# Mutations at the interface between an antibody Fv and a DUF4031 protein

Target, a DUF4031 domain-containing protein from Cupriavidus sp. USMAA2-4: MAIYVDDECIPWRGKQWCHLVADSLTELHEFARRLGLRRTWFQERSVYPHYDVTVSVRDKALTLGASMGDRSTIITCAKQLKAELYAERIAVPQS

Starting antibody Fv: VH: QVQLKESGPGLVAPSQSLSITCTVSGFSLTDYNVNWVRQPPGKGLEWLGMIEYNGDTSYNSALKSRLSISKDNSKSQVFLKMNSLHTDDTARYYCAREDRYGMGYWGQGTTLTVSS VL: DIQMTQSPASLSASVGETVTITCRASGNIYEFLAWYQQKQGKSPQLLVYYGSSLADGVPSRFSGSGSGTQYSLKINSLQPEDFGSYYCQHMSHDTVTFGGGTKLEIK

Backbone model:
Amino acid sequence: MAIYVDDECIPWRGKQWCHLVADSLTELHEFARRLGLRRTWFQERSVYPHYDVTVSVRDKALTLGASMGDRSTIITCAKQLKAELYAERIAVPQS
Amino acid sequence: QVQLKESGPGLVAPSQSLSITCTVSGFSLTDYNVNWVRQPPGKGLEWLGMIEYNGDTSYNSALKSRLSISKDNSKSQVFLKMNSLHTDDTARYYCAREDRYGMGYWGQGTTLTVSS
Amino acid sequence: DIQMTQSPASLSASVGETVTITCRASGNIYEFLAWYQQKQGKSPQLLVYYGSSLADGVPSRFSGSGSGTQYSLKINSLQPEDFGSYYCQHMSHDTVTFGGGTKLEIK
Repeated sequence: MAIYVDDECIPWRGKQWCHLVADSLTELHEFARRLGLRRTWFQERSVYPHYDVTVSVRDKALTLGASMGDRSTIITCAKQLKAELYAERIAVPQS
Repeated sequence: QVQLKESGPGLVAPSQSLSITCTVSGFSLTDYNVNWVRQPPGKGLEWLGMIEYNGDTSYNSALKSRLSISKDNSKSQVFLKMNSLHTDDTARYYCAREDRYGMGYWGQGTTLTVSS
Repeated sequence: DIQMTQSPASLSASVGETVTITCRASGNIYEFLAWYQQKQGKSPQLLVYYGSSLADGVPSRFSGSGSGTQYSLKINSLQPEDFGSYYCQHMSHDTVTFGGGTKLEIK
């Protein structure tokens, strides 16, 4: 199990935002719950699926066992999440 | 445009059950959480519970034994049911669409009076 | 569950004054806090989300601030339309908690 955050710190609406990713959707969503994030905040339709977290929530994530991830790690995780989302889509008919 | 509208019985006797319907438009219930909030006359806001986009529910722990929230995605309706009413349940009842990090859209609310 | 303590419960002020309303959480809420305005007879309206981000259409005389357990809503240069009630609200993954409210009245 591995949960990663980056240090991108993108400014938006007066805060700095980082990305939270993981090796799988199950791990990601369970960890996000522990952070206090809601499932609807997941950026499912992004090119690189992720949760957005502020610096303070990133620091909480590190305390709870997330690791700092470099760019290649973040991209690798996001690609795996994207593949998992696609597999879920074709396994359950869209209504 | 996003709209929510509550409709309910208006007046109910103690010990009876409440059913309130929130009818939504301008968005899909499969994409957003909907929250229920009430406000007794002259008092503050009290969260009752929510139903998530996927149908999962969460409730105010103090009221959980009496509450049930459900929805019909195809009819764009969310339902609040509350059992064993007492006069303290007299309030204005709101449904609100949860936007990212807050409740950005509220219905006008519907008043429930619990009185014999 | 997190408790939200909002103060003051009521406040009288004149047009043109600056007022501050506070919320204290019983534990760290990591800026998962919103502020709402409710004018008499109306539904609540979102003013601030995530501690300090202004909702669309909200005048810049409103500002939210804080971190950890302590948060504030500041209203600079009060206007007649600002009188009413104000609520803070914390949101976790499965719970919402409102503060007790602050009634802002004209002096």

The site on the target was rich in basic and aromatic residues. Helices contributed R33, R34, L35, R39, T40, W41, S56, V57 and K60; strands contributed W12, K15, W17 and D52; and loops contributed R13, G36, L37, R38 and F42 to R45.

Antibody residues are marked heavy-chain or light-chain and numbered sequentially along each chain; their contact partners all belong to the target. Each candidate was compared with the parent sequence, the best design up to that point. All structures and outcomes were computed, not measured in an assay.

## Heavy-chain CDR1 and light-chain CDR3

Given heavy-chain N33S, the model expected improved binding. The asparagine had only grazed R38 and T40, whereas serine hydrogen-bonded to T40. Heavy-chain D31 also gained a salt bridge to R45 and light-chain M91 packed against W41, although light-chain H93 lost a backbone hydrogen bond to G36. The smaller side chain may have let the loop settle closer. This candidate became the parent sequence.

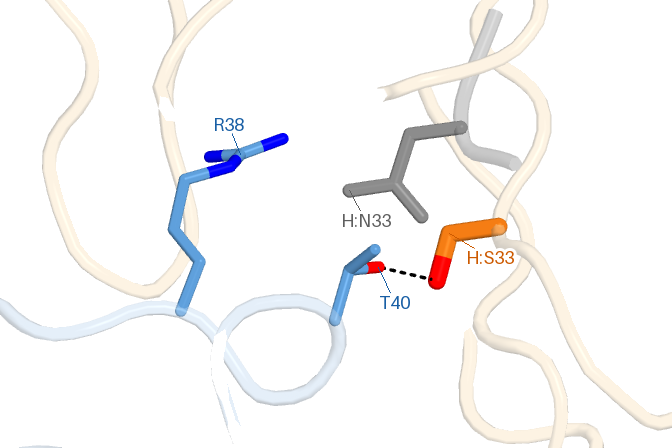
Heavy-chain N33S beside target R38 and T40, with the old side chain in gray, the new one in orange and target residues in blue. Only one of the repeated predictions is pictured each time, with dashes for its possible hydrogen bonds; some don't hold up in repeat predictions, and the text doesn't count them.

By the model's reckoning, heavy-chain D31S bound about as well as the parent sequence. Serine gave up the salt bridge and only brushed R45, suggesting that this ion pair contributed little. The mutation was not kept.

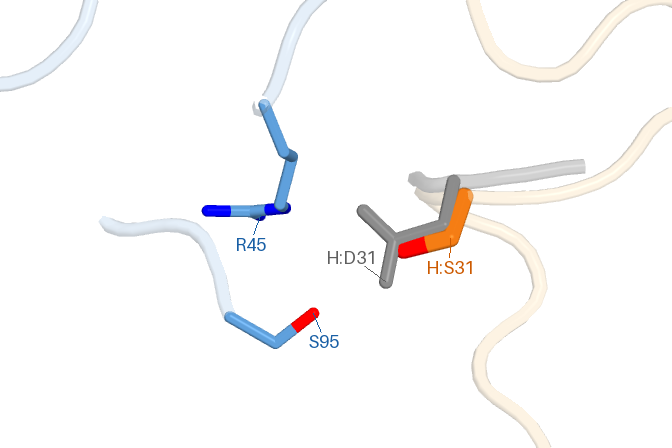
Heavy-chain D31S with target R45 and S95.

Light-chain D94E made no clear difference to predicted binding. The aspartate had scarcely reached R38, while the longer glutamate formed a salt bridge with R33. Solvent may have offset its benefit, and the parent sequence stood.

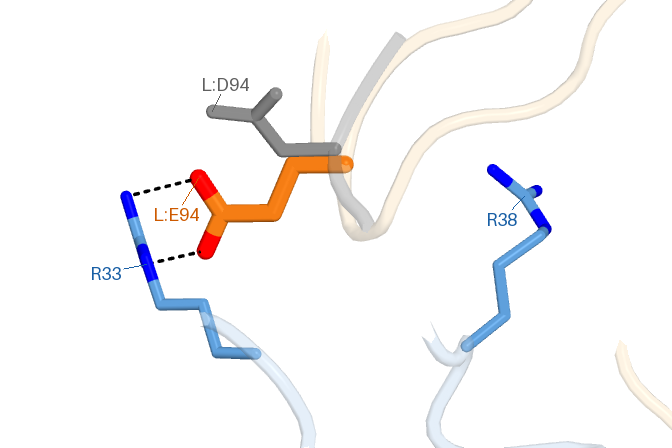
Light-chain D94E with target R33 and R38.

## Aromatic contacts and heavy-chain CDR2

The predicted affinity of heavy-chain Y53W/R100Y with light-chain Y50G fell far behind. In the parent sequence, heavy-chain Y53 had packed against R39 and T40, and heavy-chain R100 had lain on W41 and paired with D52. Light-chain Y50 had contacted K15, W17 and T54. The candidate could not be placed reliably on the target, so no single mutation could be blamed, and it was discarded.

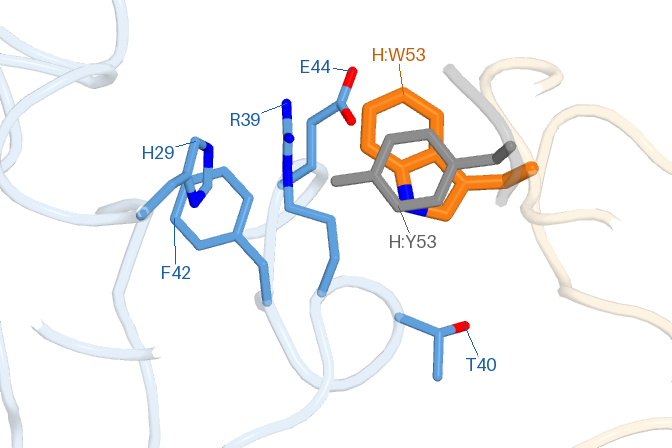
Heavy-chain Y53W with target H29, R39, T40, F42 and E44.

With heavy-chain N54D/D99E and light-chain Y30G, the model expected greatly diminished binding. The two heavy-chain residues had been marginal, near R39 and W41 respectively, but light-chain Y30 had covered S56, V57 and K60. Losing that ring was a plausible cause, though the mutations were not separated and the modelled complex was too uncertain to interpret. The candidate was dropped.

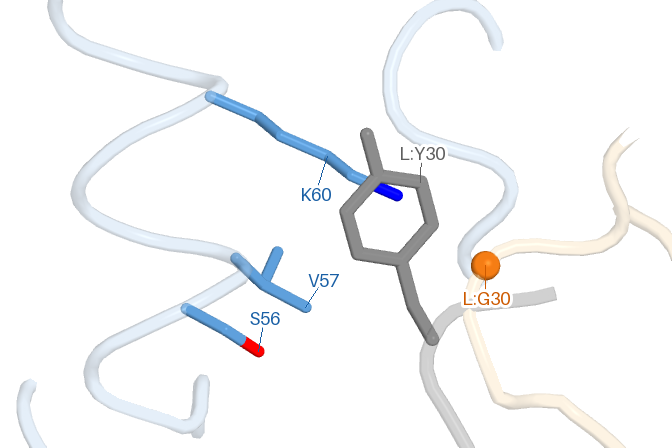
Light-chain Y30G with target S56, V57 and K60.

Light-chain Y30F/Y50L/M91V was reckoned a stronger binder. Light-chain F30 kept the packing on K60 but not on S56 or V57. Light-chain L50, in CDR2, retained W17 and the backbone hydrogen bond to K15 while giving up T54 and the packing on K15. Light-chain V91 touched R38 and W41 as methionine had. These compact nonpolar groups may have fitted more easily, but the contacts did not explain the gain. All three mutations were carried forward.

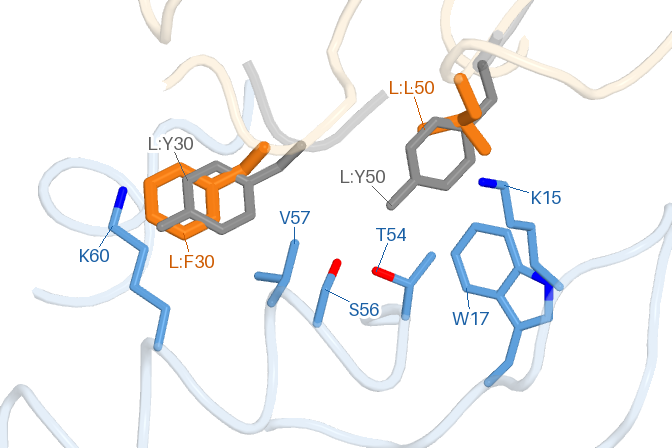
Light-chain Y50L and Y30F with target K15, W17, T54, S56, V57 and K60.

Heavy-chain D56Y left predicted binding essentially unchanged. Neither residue at this CDR2 position held a steady contact with the target, so the ring probably had nothing to pack against. It was not adopted.

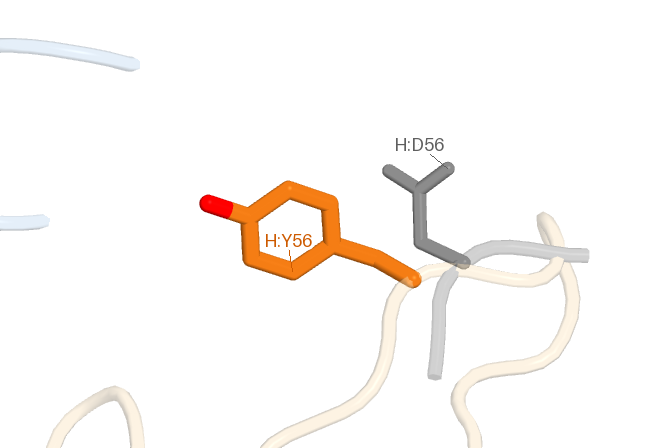
Heavy-chain D56Y, with no target residue near enough to draw.

## The target segment from L35 to W41

The computed affinity of light-chain T95L came out about even. This CDR3 residue lost its backbone hydrogen bond to R38, while light-chain H93 gained a hydrogen bond to the backbone of L37, perhaps in compensation. The parent sequence was retained.

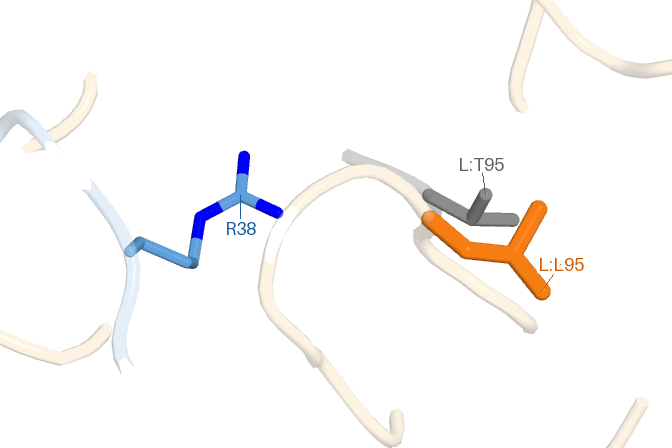
Light-chain T95L with target R38.

Given heavy-chain D31E/S33T and light-chain S92Y, binding was expected to diminish. Heavy-chain E31 preserved the R45 salt bridge, and heavy-chain T33 grazed T40, as serine now did. Light-chain Y92 exchanged a backbone hydrogen bond to R38 for contacts with L35, G36 and K60. Meanwhile, heavy-chain E98 and light-chain V91 stopped packing on R38, which may have outweighed those additions. The combination was set aside.

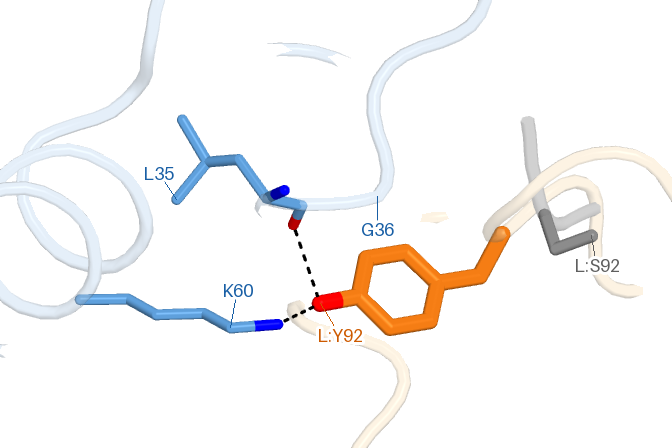
Light-chain S92Y with target L35, G36 and K60.

The model rated light-chain V96D on a par with the parent sequence. Aspartate turned a glancing contact with R38 into a salt bridge, but light-chain T95 lost its hydrogen bond to that arginine. Since heavy-chain E98 already paired with R38, a second acid may have been redundant. It was not kept.

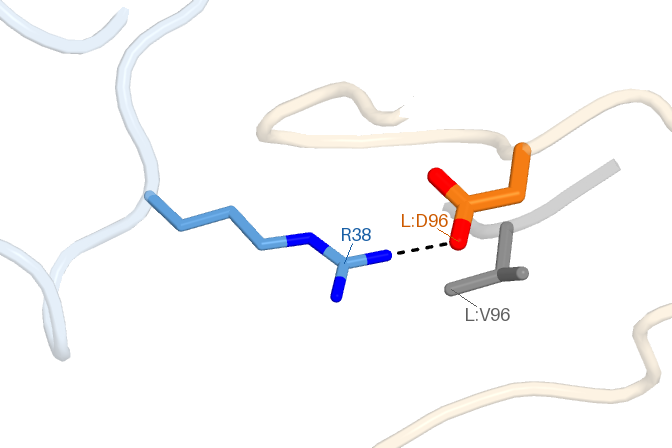
Light-chain V96D with target R38.

Heavy-chain R100T was predicted to bind much as before. In this parent sequence the CDR3 arginine no longer held any steady contact, and threonine merely skimmed W41. The earlier pairing with D52 thus appeared dispensable. The parent sequence stayed as it was.

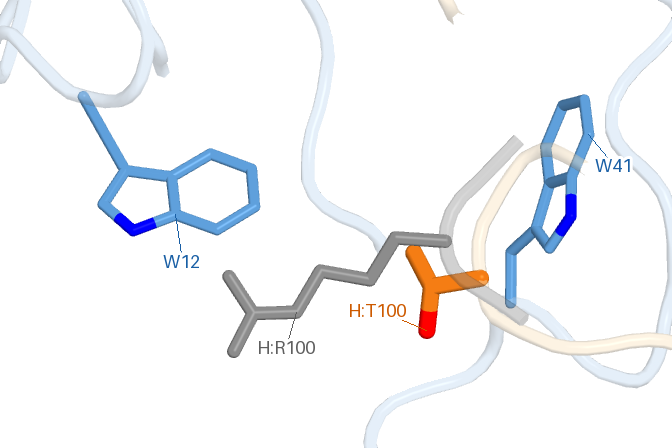
Heavy-chain R100T with target W12 and W41.

The predicted affinity of light-chain S92Y alone came out ahead. In place of serine's backbone hydrogen bond to R38, tyrosine packed on L35 and G36 and hydrogen-bonded to K60 and the L35 backbone. Its ring and hydroxyl apparently suited a spot that was both nonpolar and polar. The earlier setback therefore probably arose from heavy-chain D31E, S33T or their combination with the tyrosine. This candidate became the parent sequence.

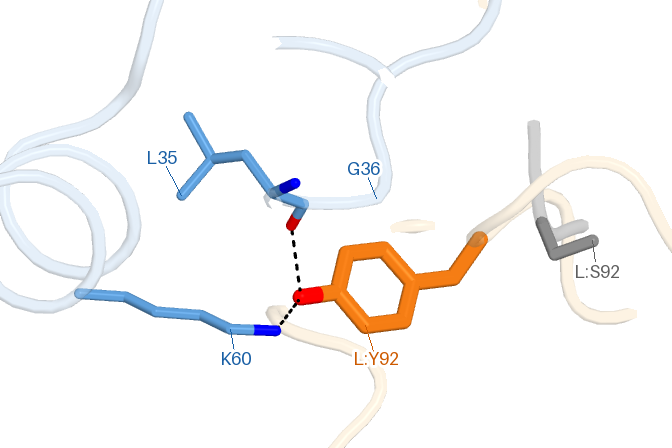
Light-chain S92Y with target L35, G36 and K60.

## The R13 loop and the aromatic rim

With light-chain Y49L, the model expected improved binding. This framework tyrosine had hydrogen-bonded to R13, whereas leucine packed against it. Light-chain L50 also came to pack on R13, and light-chain S53 and L54 gained hydrogen bonds to it. Removing the ring seemingly let the arginine nestle against CDR2. The mutation was carried forward.

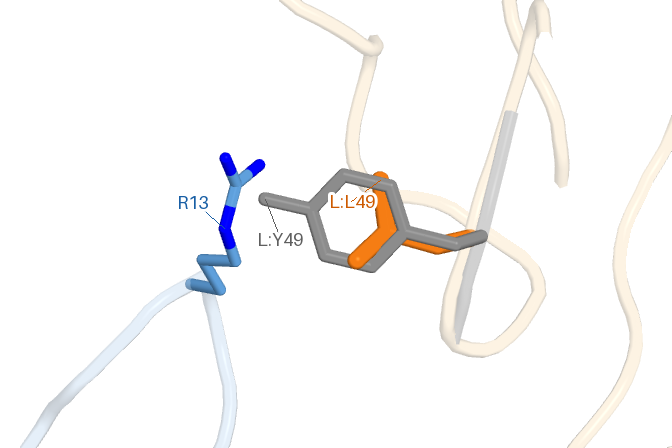
Light-chain Y49L with target R13.

Heavy-chain E52T/E98L with light-chain Y92F was reckoned a weaker binder. Heavy-chain T52 packed on T40 rather than R39, and heavy-chain L98 lost the salt bridge to R38 and the packing on R38 and T40. Light-chain F92, lacking the hydroxyl, lost both hydrogen bonds and retained only G36. Any of these losses could have contributed, and none of the mutations was kept.

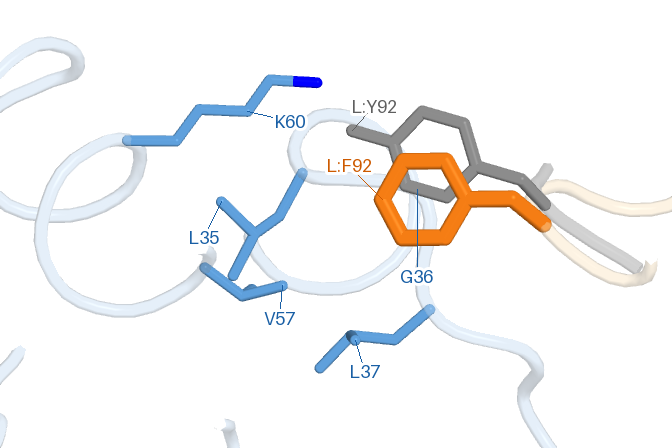
Light-chain Y92F with target L35, G36, L37, V57 and K60.

Light-chain Y92L worsened predicted binding. Leucine packed on G36, L37 and W41 but left L35 and could not reproduce tyrosine's hydrogen bonds. Nonpolar bulk alone seemed insufficient here, and the tyrosine stayed.

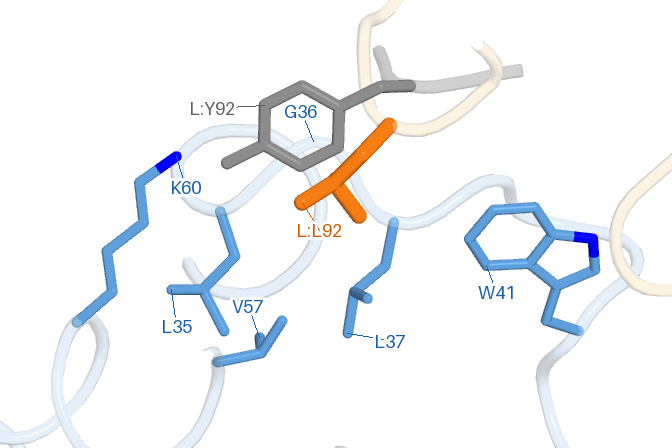
Light-chain Y92L with target L35, G36, L37, W41, V57 and K60.

The computed affinity of heavy-chain M50W with light-chain F30I/T95D trailed far behind. Heavy-chain W50 still packed on R38, and light-chain D95 lost a contact with R38 that had been faint anyway. Light-chain I30 kept K60 but shed S56 and V57. Crowding by the tryptophan or loss of the phenyl ring might have been responsible, but neither was tested alone. The candidate was discarded.

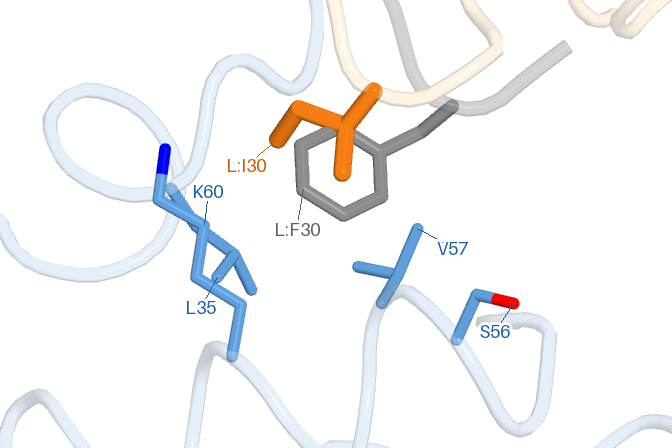
Light-chain F30I with target L35, S56, V57 and K60.

Given light-chain L50Y, a return to the starting residue, binding was expected to be greatly diminished. Tyrosine packed on K15 and W17 but lost leucine's packing on R13 and its backbone hydrogen bond to K15. A salt bridge between light-chain D94 and R33 also disappeared. The ring may have been too large for the arrangement around R13, at least beside light-chain L49. Leucine was retained.

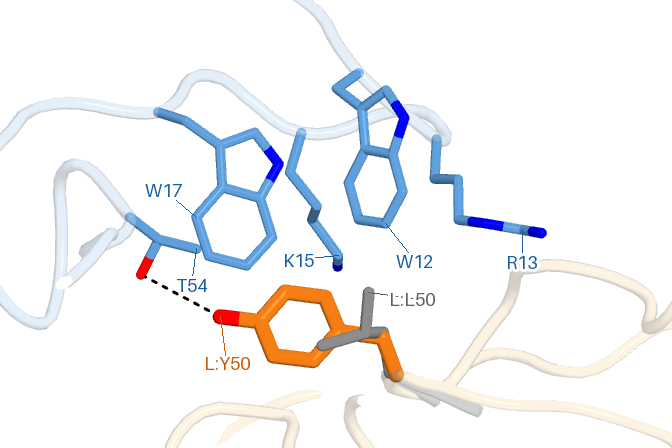
Light-chain L50Y with target W12, R13, K15, W17 and T54.

By the model's reckoning, heavy-chain N54S/Y101F with light-chain H93F was a weaker binder. Heavy-chain S54 lost only a faint contact with R39, and heavy-chain F101 still packed on W12, W17 and W41. Light-chain F93 kept its contacts with G36 and R38 and added L35. The contacts did not account for the decline, and the parent sequence stood.

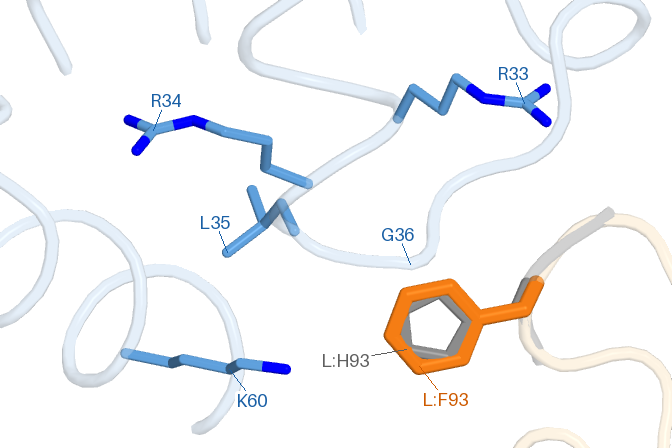
Light-chain H93F with target R33, R34, L35, G36 and K60.

## What the target favored

The best design combined heavy-chain N33S with light-chain Y30F/Y49L/Y50L/M91V/S92Y. Its interface was modelled with confidence, and it was predicted to bind far better than the starting antibody.

Its sequence was: VH: QVQLKESGPGLVAPSQSLSITCTVSGFSLTDYSVNWVRQPPGKGLEWLGMIEYNGDTSYNSALKSRLSISKDNSKSQVFLKMNSLHTDDTARYYCAREDRYGMGYWGQGTTLTVSS VL: DIQMTQSPASLSASVGETVTITCRASGNIFEFLAWYQQKQGKSPQLLVLLGSSLADGVPSRFSGSGSGTQYSLKINSLQPEDFGSYYCQHVYHDTVTFGGGTKLEIK

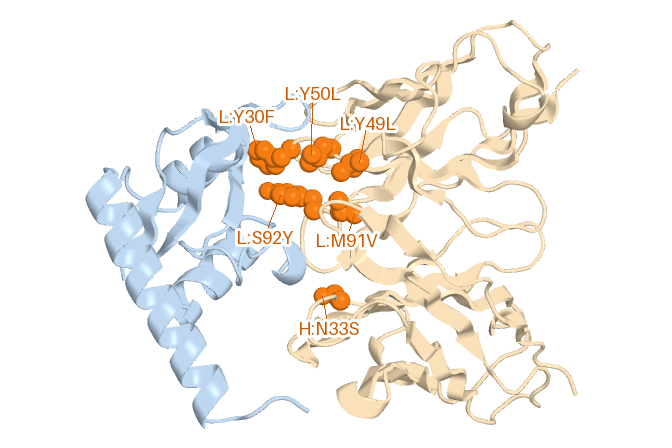
The final complex, with the target in pale blue, the antibody in pale orange and side chains that differ from the start as orange spheres.

The predictions favored leucines at light-chain 49 and 50 against R13, tyrosine at light-chain 92 between L35 and K60, and a small serine at heavy-chain 33 near T40. Less directly, they supported a ring at light-chain 30 over S56, V57 and K60, and an acid at heavy-chain 98 against R38. Heavy-chain Y53 on R39 and T40, heavy-chain Y101 on the three tryptophans, and light-chain F32 on L37, W41 and V57 completed the main packing, though none was varied alone.

The predictions argued against restoring tyrosine at light-chain 50 or putting leucine at light-chain 92. Glycine at light-chain 30 or 50 and tryptophan at heavy-chain 50 or 53 also warranted caution, each having appeared only in a combination that fared very poorly. Despite the basic surface, single mutations that added or removed a salt bridge changed little. The modelled gains came instead with well-sized side chains and well-placed hydrogen bonds.